Target, the flagellar rod protein FlgB: MSLFYGNGVALTEKTLDLLWGRQNLTVNNIANVDTPNYKSKYLTFENELLHRISTAEQGGRKKVAIGNAIQSQRARIHSTKNESSRLDGNNVDMDQEQVELVKTTYAYQYMVNSVNNDLRRLMAAAKSF
Starting binder, a 63-residue minibinder: MDVDSIYAITRITGLAYADGKLSEEDTAELFEILLEDLEEFPDDPFADDVRSLTEELLSIVRS

The two are predicted to dock like this:
């Protein structure tokens, strides 16, 4: 990484990496819809990352602290604990996984293309429901 | 923080909200912080564009 690499670019790259990881986890859940005793997994990062950036902004040396928050952010992978009604013990919810896949794939494409009108429409839709 | 970073954070914050990964309260709080930071760039046309976007997104969250 260049010493002059901006935090905006670093944040975008980190977010793309984490969204890619989430997409892969979702694909794996779907691929295991017929695997006995499989518990679906999910990846979180946004809340932790944004709170760490907010905390770093309140302190001194904001640019360095924000850069460290971005670079140190890791995927948090969780197994679901949902009780399964299926006889094979699998708890994959195919409808939920397909929704998550679409959302994650679109989020990735948005971050690559950075089209602000798409973000406005997404947020308006989310608020209406 | 520079305007490029503020823009990236605005976009990721809004996206996280739209995807159900960030609460309405946290989203609004982050947008308010970002708008305060943008006050440091009063005569920057790019900062004006980011401010306009962030204000619009905040309005959506609070509607």
């Amino acid at each position: 990484m260049s010493l002059f690499y901006g935090n905006g670019v670093a944040l975008t790259e980190k977010t793309l990496d984490l969204l890619w990881g989430r997409q892969n986890l979702t694909v794996n859940n779907i691929a295991n819809v017929d695997t006995p005793n499989y518990k679906s997994k999910y990846l979180t990062f946004e809340n932790e990352l944004l709170h760490r950036i907010s905390t770093a902004e309140q302190g001194g040396r904001k640019k360095v602290a924000i850069g460290n928050a971005i670079q140190s952010q890791r995927a948090r992978i969780h197994s679901t604990k949902n009780e399964s009604s299926r006889l094979d013990g699998n708890n994959v919810d195919m409808d939920q996984e397909q929704v998550e896949l679409v959302k994650t794939t679109y989020a990735y494409q948005y971050m690559v293309n950075s089209v602000n009108n798409d973000l406005r429409r997404l947020m308006a839709a989310a608020k209406s429901f | 923080m520079d305007v490029d970073s503020i823009y990236a954070i605005t976009r990721i914050t809004g996206l996280a909200y739209a995807d159900g990964k960030l609460s309405e309260e946290d989203t609004a709080e982050l947008f308010e912080i970002l708008l305060e930071d943008l006050e440091e760039f009063p005569d920057d046309p790019f900062a004006d564009d980011v401010r306009s976007l962030t204000e619009e997104l905040l309005s959506i969250v609070r509607s």

FlgB is a bacterial protein that forms part of the rod of the flagellar basal body. The site used here is helical and draws on several stretches of the chain. An early stretch offers Gly8, Leu11, Thr15 and Arg22, and a middle one Glu46, Asn47, Leu50 and Glu57. A later stretch runs from Glu100 and Lys103 through Ala107, Tyr110 and Met111 to Ser114, and beyond it lie Leu119, Arg120, Leu122 and Met123. Much of this surface is greasy, with charged residues around it.

In the starting model, the binder's first helix did most of the work. Its Ile12 and Leu15 sat against the greasy residues, while Arg11 lay over Tyr110 and Leu119 and hydrogen-bonded to Ser114. Lys21, in the loop that follows, paired with Glu100. The second helix reached Leu50 through Leu30, and the third leaned on the Leu119 to Met123 end. The structures are all models, and every verdict on binding below comes from computed interface scores, not from the bench.

The first design carried Leu53→Val/Glu56→Leu, both on the third helix. In the parent, Leu53 lay against the target's Asn116 and Arg120, and Glu56 formed a salt bridge with Arg120. Relative to the parent, the pair was predicted to disfavor complex formation, so the parent stayed. Neither new residue kept a steady contact with the target, and Arg11 lost its packing on Leu119. A likely reason is that leucine cannot replace the charge glutamate had offered Arg120, though the shortened residue 53 may have contributed as well.

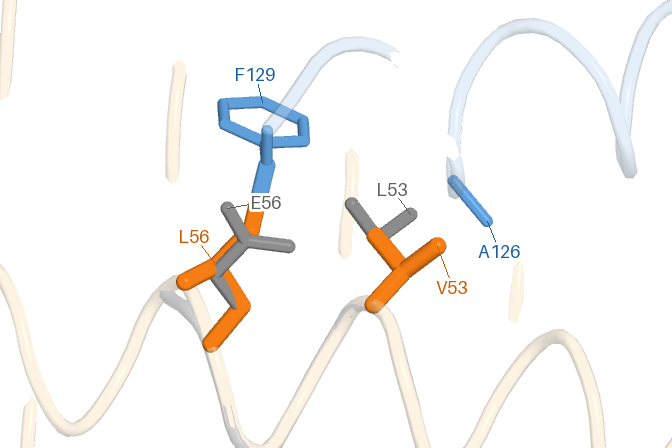
Leu53→Val/Glu56→Leu, with the old binder laid onto the new pose: old side chains in gray, new ones in orange, and the target's Ala126 and Phe129 in blue. Dashes in these pictures mark polar contacts in a single prediction; the discussion ignores those that don't recur across predictions.

Next came Leu15→Phe, in the middle of the first helix. Leu15 had packed on the target's Ala107, Tyr110 and Met111. All told, the Phe15 variant was predicted to bind much more weakly, and the parent was kept. Phe15 still touched Tyr110 and Met111 but swapped Ala107 for Leu119 and Leu122, and Arg11 lost its packing on Tyr110. The ring was probably too large for the space leucine had filled.

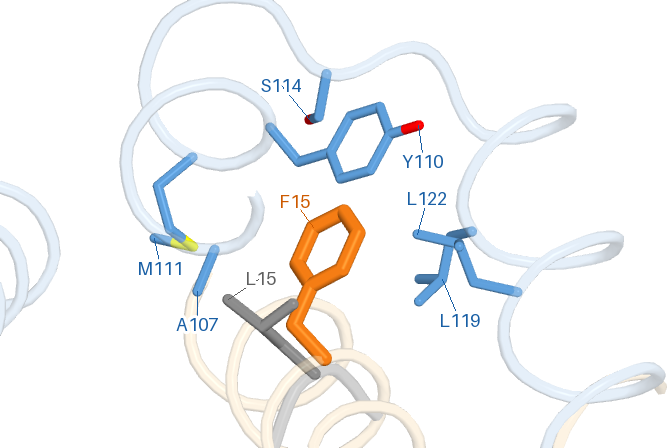
Leu15→Phe, with the target's Ala107, Tyr110, Met111, Ser114, Leu119 and Leu122.

The next design was Leu57→Arg, on the third helix, where the leucine had rested on Leu119, Arg120 and Met123 of the target. The predicted effect on binding was strongly unfavorable, and the mutation was dropped. The binder shifted in the model, leaving Arg57 with only a marginal contact to Tyr110. Tyr7 lost its contacts with Asn116, and Arg11 its hydrogen bond to Ser114. The likely problem was a positive charge placed among greasy residues and beside the target's own Arg120.

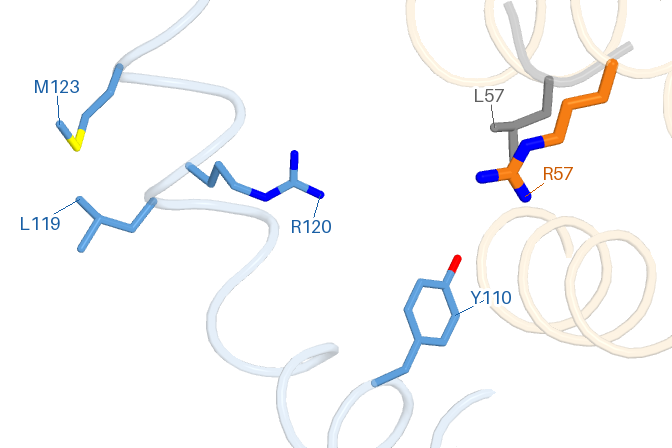
Leu57→Arg, with the target's Tyr110, Leu119, Arg120 and Met123.

Asp4→Tyr/Leu53→Met followed. Asp4, near the start of the first helix, had been only marginally in touch with the target's Gly8, while Leu53 packed on Asn116 and Arg120. From what the model says, the pair likely diminished binding, and the parent stood. Tyr4 did gain packing on Gly8 and Val9, but Met53 kept only Asn116. Elsewhere, Arg11 picked up Met111 and lost Leu119, and Asp26 lost its hydrogen bond to Asn47. With gains and losses this mixed, the contacts don't settle which change did the harm.

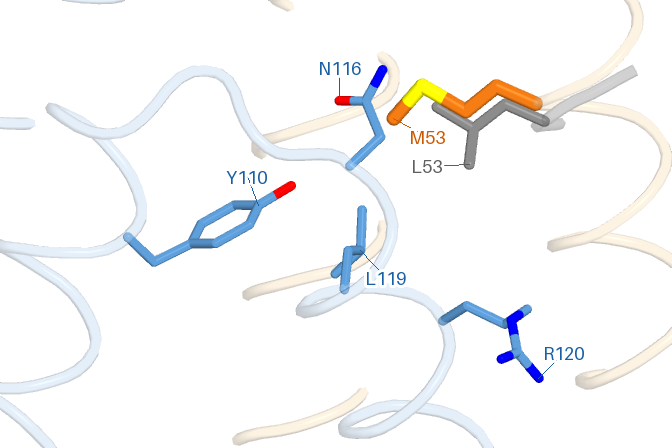
Leu53→Met, with the target's Tyr110, Asn116, Leu119 and Arg120.

The following design joined Ile12→Val/Lys21→Asp. Ile12 had been buried against the target's Leu11, Thr15, Leu50 and Met111. Lys21 had paired with Glu100 and packed on Arg22 and Glu46, despite lying close to the like charges of Arg22 and Lys103. Here is what the pair was predicted to do to this binder: it lowered affinity sharply, and neither change was kept. Val12 lost Met111, and Asp21 gave up the salt bridge and came to face Glu46, another negative charge. That reversed charge is a plausible cause, but the shorter residue 12 could be one too.

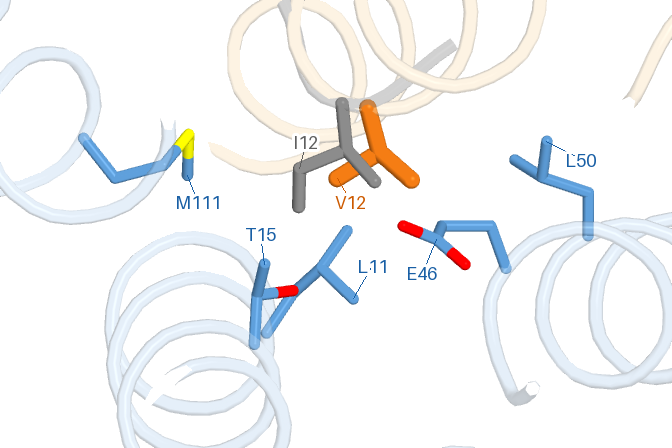
Ile12→Val, with the target's Leu11, Thr15, Glu46, Leu50 and Met111.

Arg11→Val was tried alone. In the parent, Arg11 packed on the target's Tyr110 and Leu119 and hydrogen-bonded to Ser114. The predicted effect on affinity was severely detrimental, so the arginine stayed. The model could not place this variant reliably on the target, so there are no new contacts to interpret. Valine is probably too short to span the same stretch of surface.

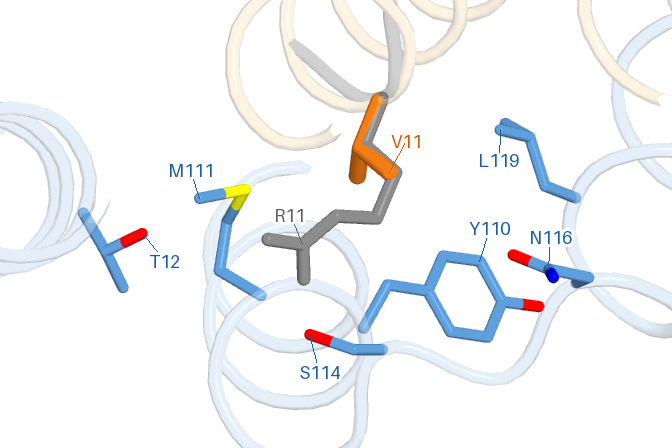
Arg11→Val, with the target's Thr12, Tyr110, Met111, Ser114, Asn116 and Leu119.

Leu30→Phe/Ile60→Gln changed the second and third helices together. Leu30 had packed on the target's Leu50, and Ile60 on Met123. Relative to the parent, the pair was predicted to favor complex formation, and it became the new parent. Phe30 covered His51 as well as Leu50, and the side chain of Gln60 hydrogen-bonded to the backbone of Ala124. Arg11 turned from Leu119 to the backbone of Met111. The broader aromatic surface at position 30 is one likely source of the gain, but the pair alone cannot divide the credit.

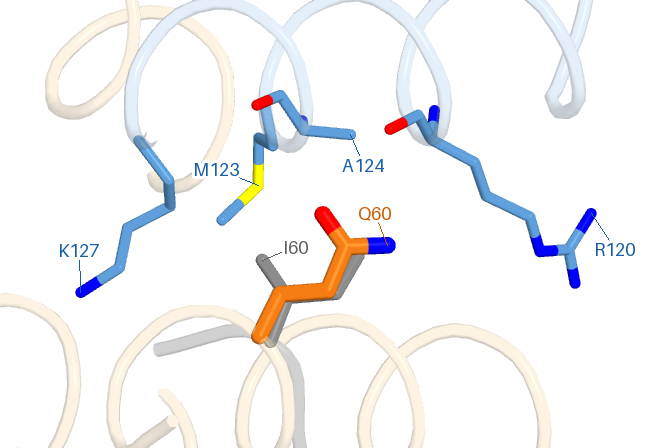
Ile60→Gln, with the target's Arg120, Met123, Ala124 and Lys127.

From that parent came Arg11→Ala/Ala18→Asp, both on the first helix. Arg11 now packed on the target's Ser114 and hydrogen-bonded to it and to the backbone of Met111, while Ala18 rested on Leu122 and Met123. All told, the double variant was predicted to bind far more weakly, and it was set aside. The pose shifted, Ala11 barely reached Tyr110 and Met111, and Asp18 held nothing steadily. Alanine is too small to replace arginine's reach, and a negative charge suits a greasy neighborhood poorly. Either could have done the damage.

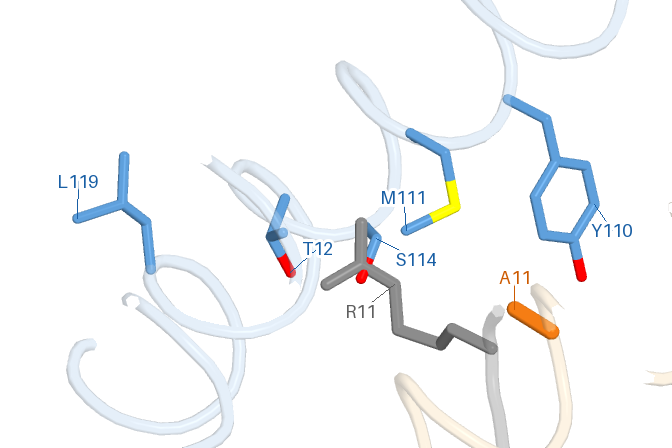
Arg11→Ala, with the target's Thr12, Tyr110, Met111, Ser114 and Leu119.

Ala16→Lys/Leu57→Arg came next. Ala16, on the first helix, had packed on the target's Glu46, and Leu57 again lay on Leu119, Arg120 and Met123. The predicted effect on binding was strongly unfavorable, and the parent was retained. The model gave no dependable placement, so the contacts explain nothing directly. Arg57 had already fared very badly alone in the earlier parent, so it is a likely culprit again, while Lys16 remains unjudged.

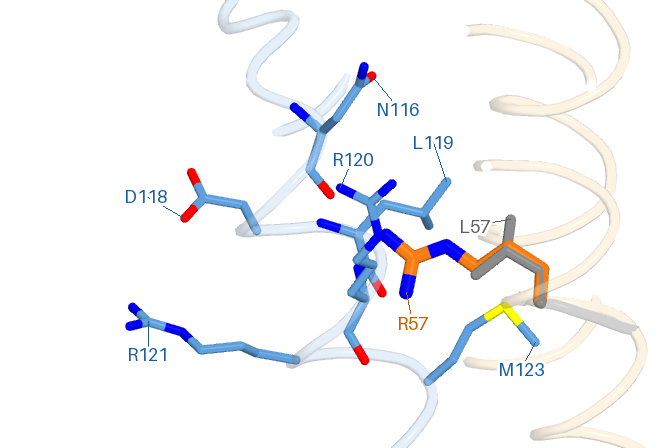
Leu57→Arg, laid onto the earlier design's pose, with the target's Asn116, Asp118, Leu119, Arg120, Arg121 and Met123.

Ala18→Leu/Asp37→Lys put a larger greasy residue on the first helix and reversed a charge on the second. Ala18 had touched the target's Leu122 and Met123, and Asp37 had sat near the like charge of Glu57. From what the model says, the pair likely had no real effect on binding, so it was not carried forward. Lys37 formed the salt bridge with Glu57 that its charge would suggest, but Leu18 kept only Leu122. Phe31 also let go of Met123, and the binder's tail lost its backbone hydrogen bonds to Lys127. Those losses may have offset the new salt bridge.

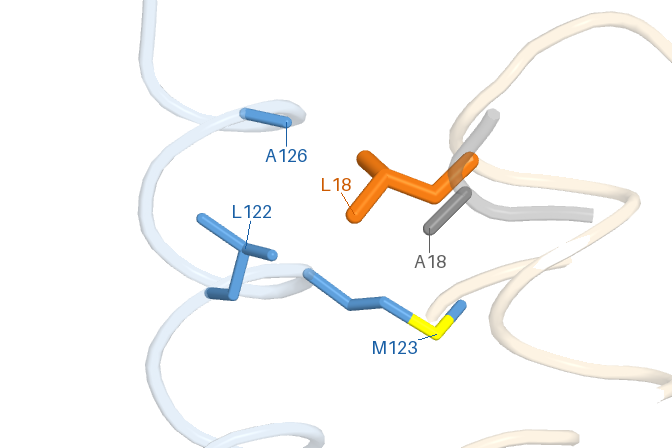
Ala18→Leu, with the target's Leu122, Met123 and Ala126.

Leu15→Ile/Gln60→Asn returned to two earlier positions. Leu15 packed on the target's Ala107, Tyr110 and Met111, and Gln60 hydrogen-bonded to the backbone of Ala124. Here is what the model expected of the pair: it raised affinity, and the design became the new parent. Ile15 lay against Tyr106, Ala107 and Tyr110, while Asn60 gave up the hydrogen bond and packed on Met123. Isoleucine probably suited the greasy pocket because it stayed compact, but the contribution of Asn60 was never separated out.

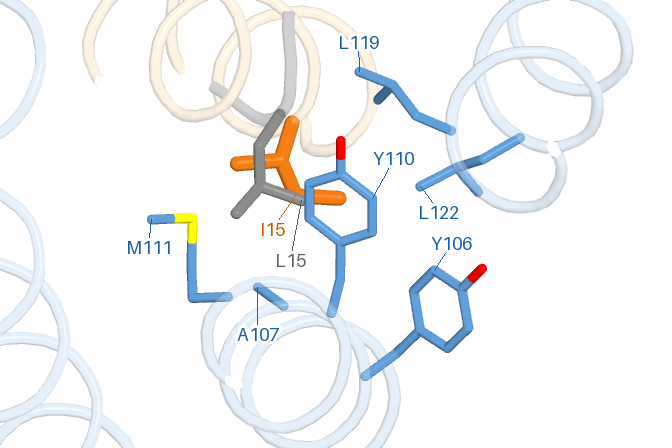
Leu15→Ile, with the target's Tyr106, Ala107, Tyr110, Met111, Leu119 and Leu122.

Ser5→Leu was a single mutation near the start of the first helix, where the serine's side chain had hydrogen-bonded to the backbone of the target's Gly8. The predicted effect on affinity was beneficial, and Leu5 was carried forward. It packed on Asn7, Gly8, Leu11 and Ile66, even as Ile9 lost Leu11, Arg11 lost its bond to the Met111 backbone, and Glu24 lost its salt bridge with Lys127. Here the credit is clear, since nothing else changed: a greasy side chain beside Leu11 and Ile66 was apparently worth more than the serine's single hydrogen bond.

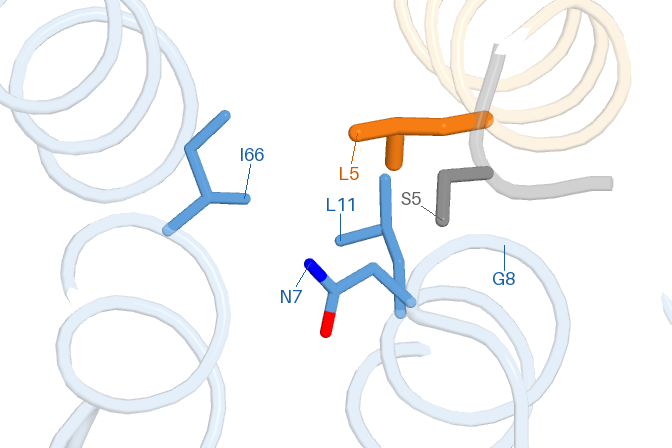
Ser5→Leu, with the target's Asn7, Gly8, Leu11 and Ile66.

Ile12→His then tested the first helix again. Ile12 packed on the target's Leu11, Thr15 and Met111. Relative to the parent, His12 was predicted to disfavor complex formation strongly, and the isoleucine stayed. The histidine only grazed Leu11 and Thr15, and Asp19 lost its backbone hydrogen bond to Lys103. New packing by Thr13 on Leu50 and by Ile15 on Met111 did not make up for it. A polar ring is probably a poor fit for so greasy a spot.

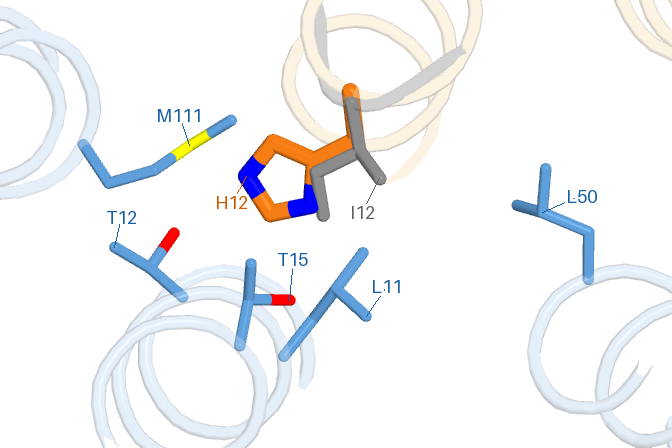
Ile12→His, with the target's Leu11, Thr12, Thr15, Leu50 and Met111.

Ala8→Val/Arg11→Leu changed two neighbors on the first helix. Ala8 had packed on the target's Gly8, and Arg11 on Tyr110 and Ser114. All told, the double variant was predicted to bind about as well as the parent, which was kept. The pose moved somewhat. Val8 added Leu11, Leu11 of the binder kept Ser114 but not Tyr110, Ile12 picked up Leu50 and Ile15 picked up Met111. Leucine is longer than valine or alanine, which may be why position 11 tolerated it, though Val8 may have helped.

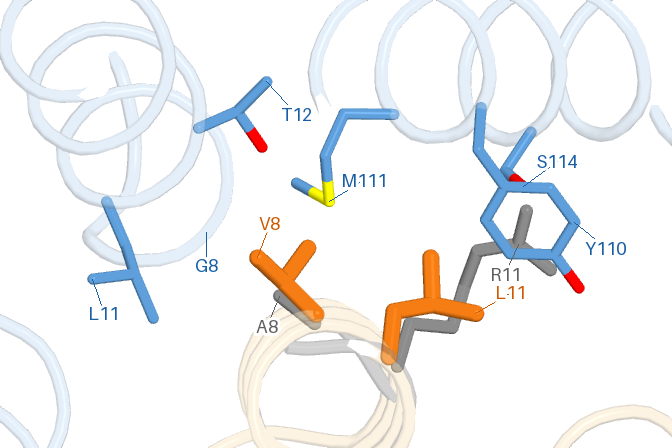
Arg11→Leu/Ala8→Val, with the target's Gly8, Leu11, Thr12, Tyr110, Met111 and Ser114.

Leu22→Ser fell in the loop between the first two helices, where the leucine packed on the target's Glu46, Asn47 and Leu50. The predicted effect on binding was strongly unfavorable, so Leu22 remained. The pose shifted, Ser22 only skimmed Asn47, and Arg11 lost Tyr110. A small polar side chain probably could not replace the greasy cover over Leu50.

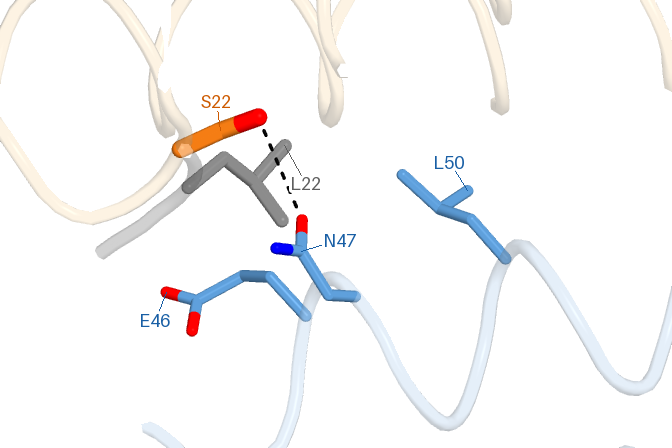
Leu22→Ser, with the target's Glu46, Asn47 and Leu50.

Asp49→Glu was a mild mutation on the third helix, at a residue with no steady contact to the target. From what the model says, it likely had no appreciable effect on binding, and the parent stood. Glu49 did not reach the target either. Arg11 regained Met111 and Glu24 its salt bridge with Lys127, yet the prediction did not move. Keeping the same charge away from the interface would be expected to matter little.

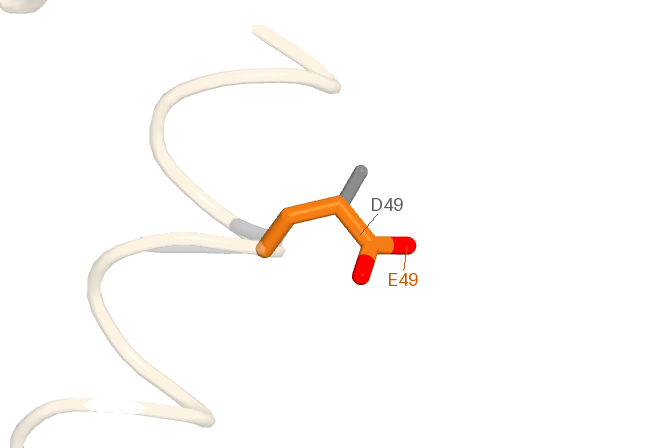
Asp49→Glu, with the old binder laid onto the new pose; no target residue lies close enough to be drawn.

Phe46→Tyr was also on the third helix, where the phenylalanine had packed on the target's Arg121. Here is what the model expected of it: affinity stayed about the same, and Phe46 was kept. Tyr46 had no steady contact with the target, while Arg11 packed on Met111, Ala18 on Met123, and Glu24 paired with Lys127. The contact with Arg121 was probably of minor value.

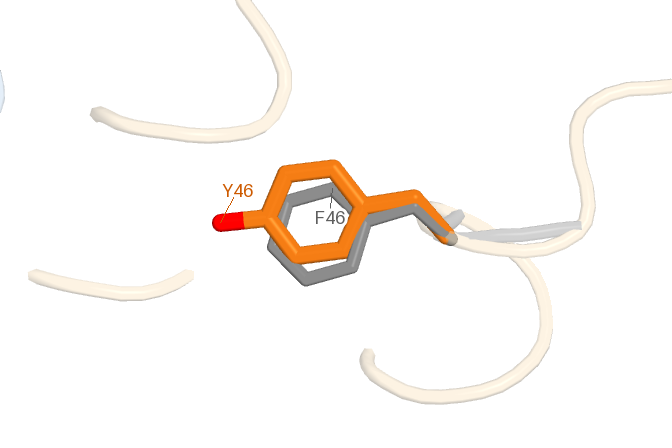
Phe46→Tyr, with the old binder laid onto the new pose; no target residue lies close enough to be drawn.

Phe30→Gly removed the aromatic side chain that had covered the target's Leu50 and His51 from the second helix. The predicted effect on affinity was detrimental, and Phe30 stayed. Gly30 touched nothing steadily, and Leu22 lost its packing on Leu50. With no side chain, glycine most likely left that greasy patch uncovered.

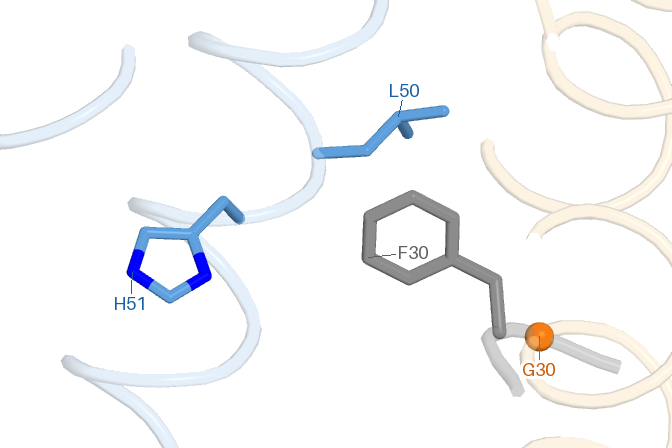
Phe30→Gly, with the target's Leu50 and His51.

The best design overall was therefore the parent that had gained Leu5, and it was predicted to bind far better than the starting binder. It differs from the start by Ser5→Leu, Leu15→Ile, Leu30→Phe and Ile60→Asn.

Final binder: MDVDLIYAITRITGIAYADGKLSEEDTAEFFEILLEDLEEFPDDPFADDVRSLTEELLSNVRS

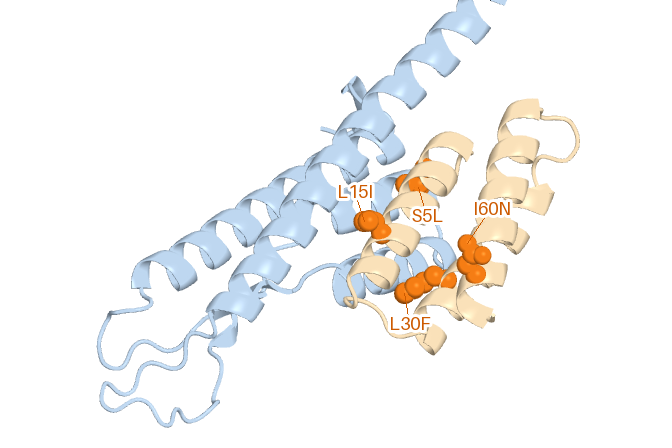
The whole final complex, with the target in pale blue, the binder in pale orange, and the side chains that differ from the start as orange spheres.

What the predictions favor, above all, is a first helix that presents compact greasy side chains to the target. Leucine at position 5 is the clearest gain, reaching Leu11 and Ile66. Position 12 calls for isoleucine against Leu11, Thr15 and Met111: histidine failed there alone, and valine failed alongside a charge reversal at position 21. Position 15 prefers something greasy but not bulky, since phenylalanine did badly and isoleucine arrived in a favorable pair. Position 11 seems to need length more than charge. Valine failed alone and alanine failed in a pair, whereas leucine held level beside a mutation at position 8.

Around Leu50, the predictions favor leucine at position 22 and phenylalanine at position 30, and both serine and glycine there were costly. Lysine at position 21 looks worth keeping opposite Glu100, though its replacement was never tested alone. At the Leu119 to Met123 end, arginine at position 57 is best avoided, and changes at position 53 came only in unfavorable pairs. That end holds less of the final interface than it did at the start. Positions 46 and 49 tolerated close relatives of their residues, so they offer little leverage. For this target, the predictions favor filling the greasy surface snugly, matching charges at its edge, and keeping polar, charged or oversized side chains out of its middle.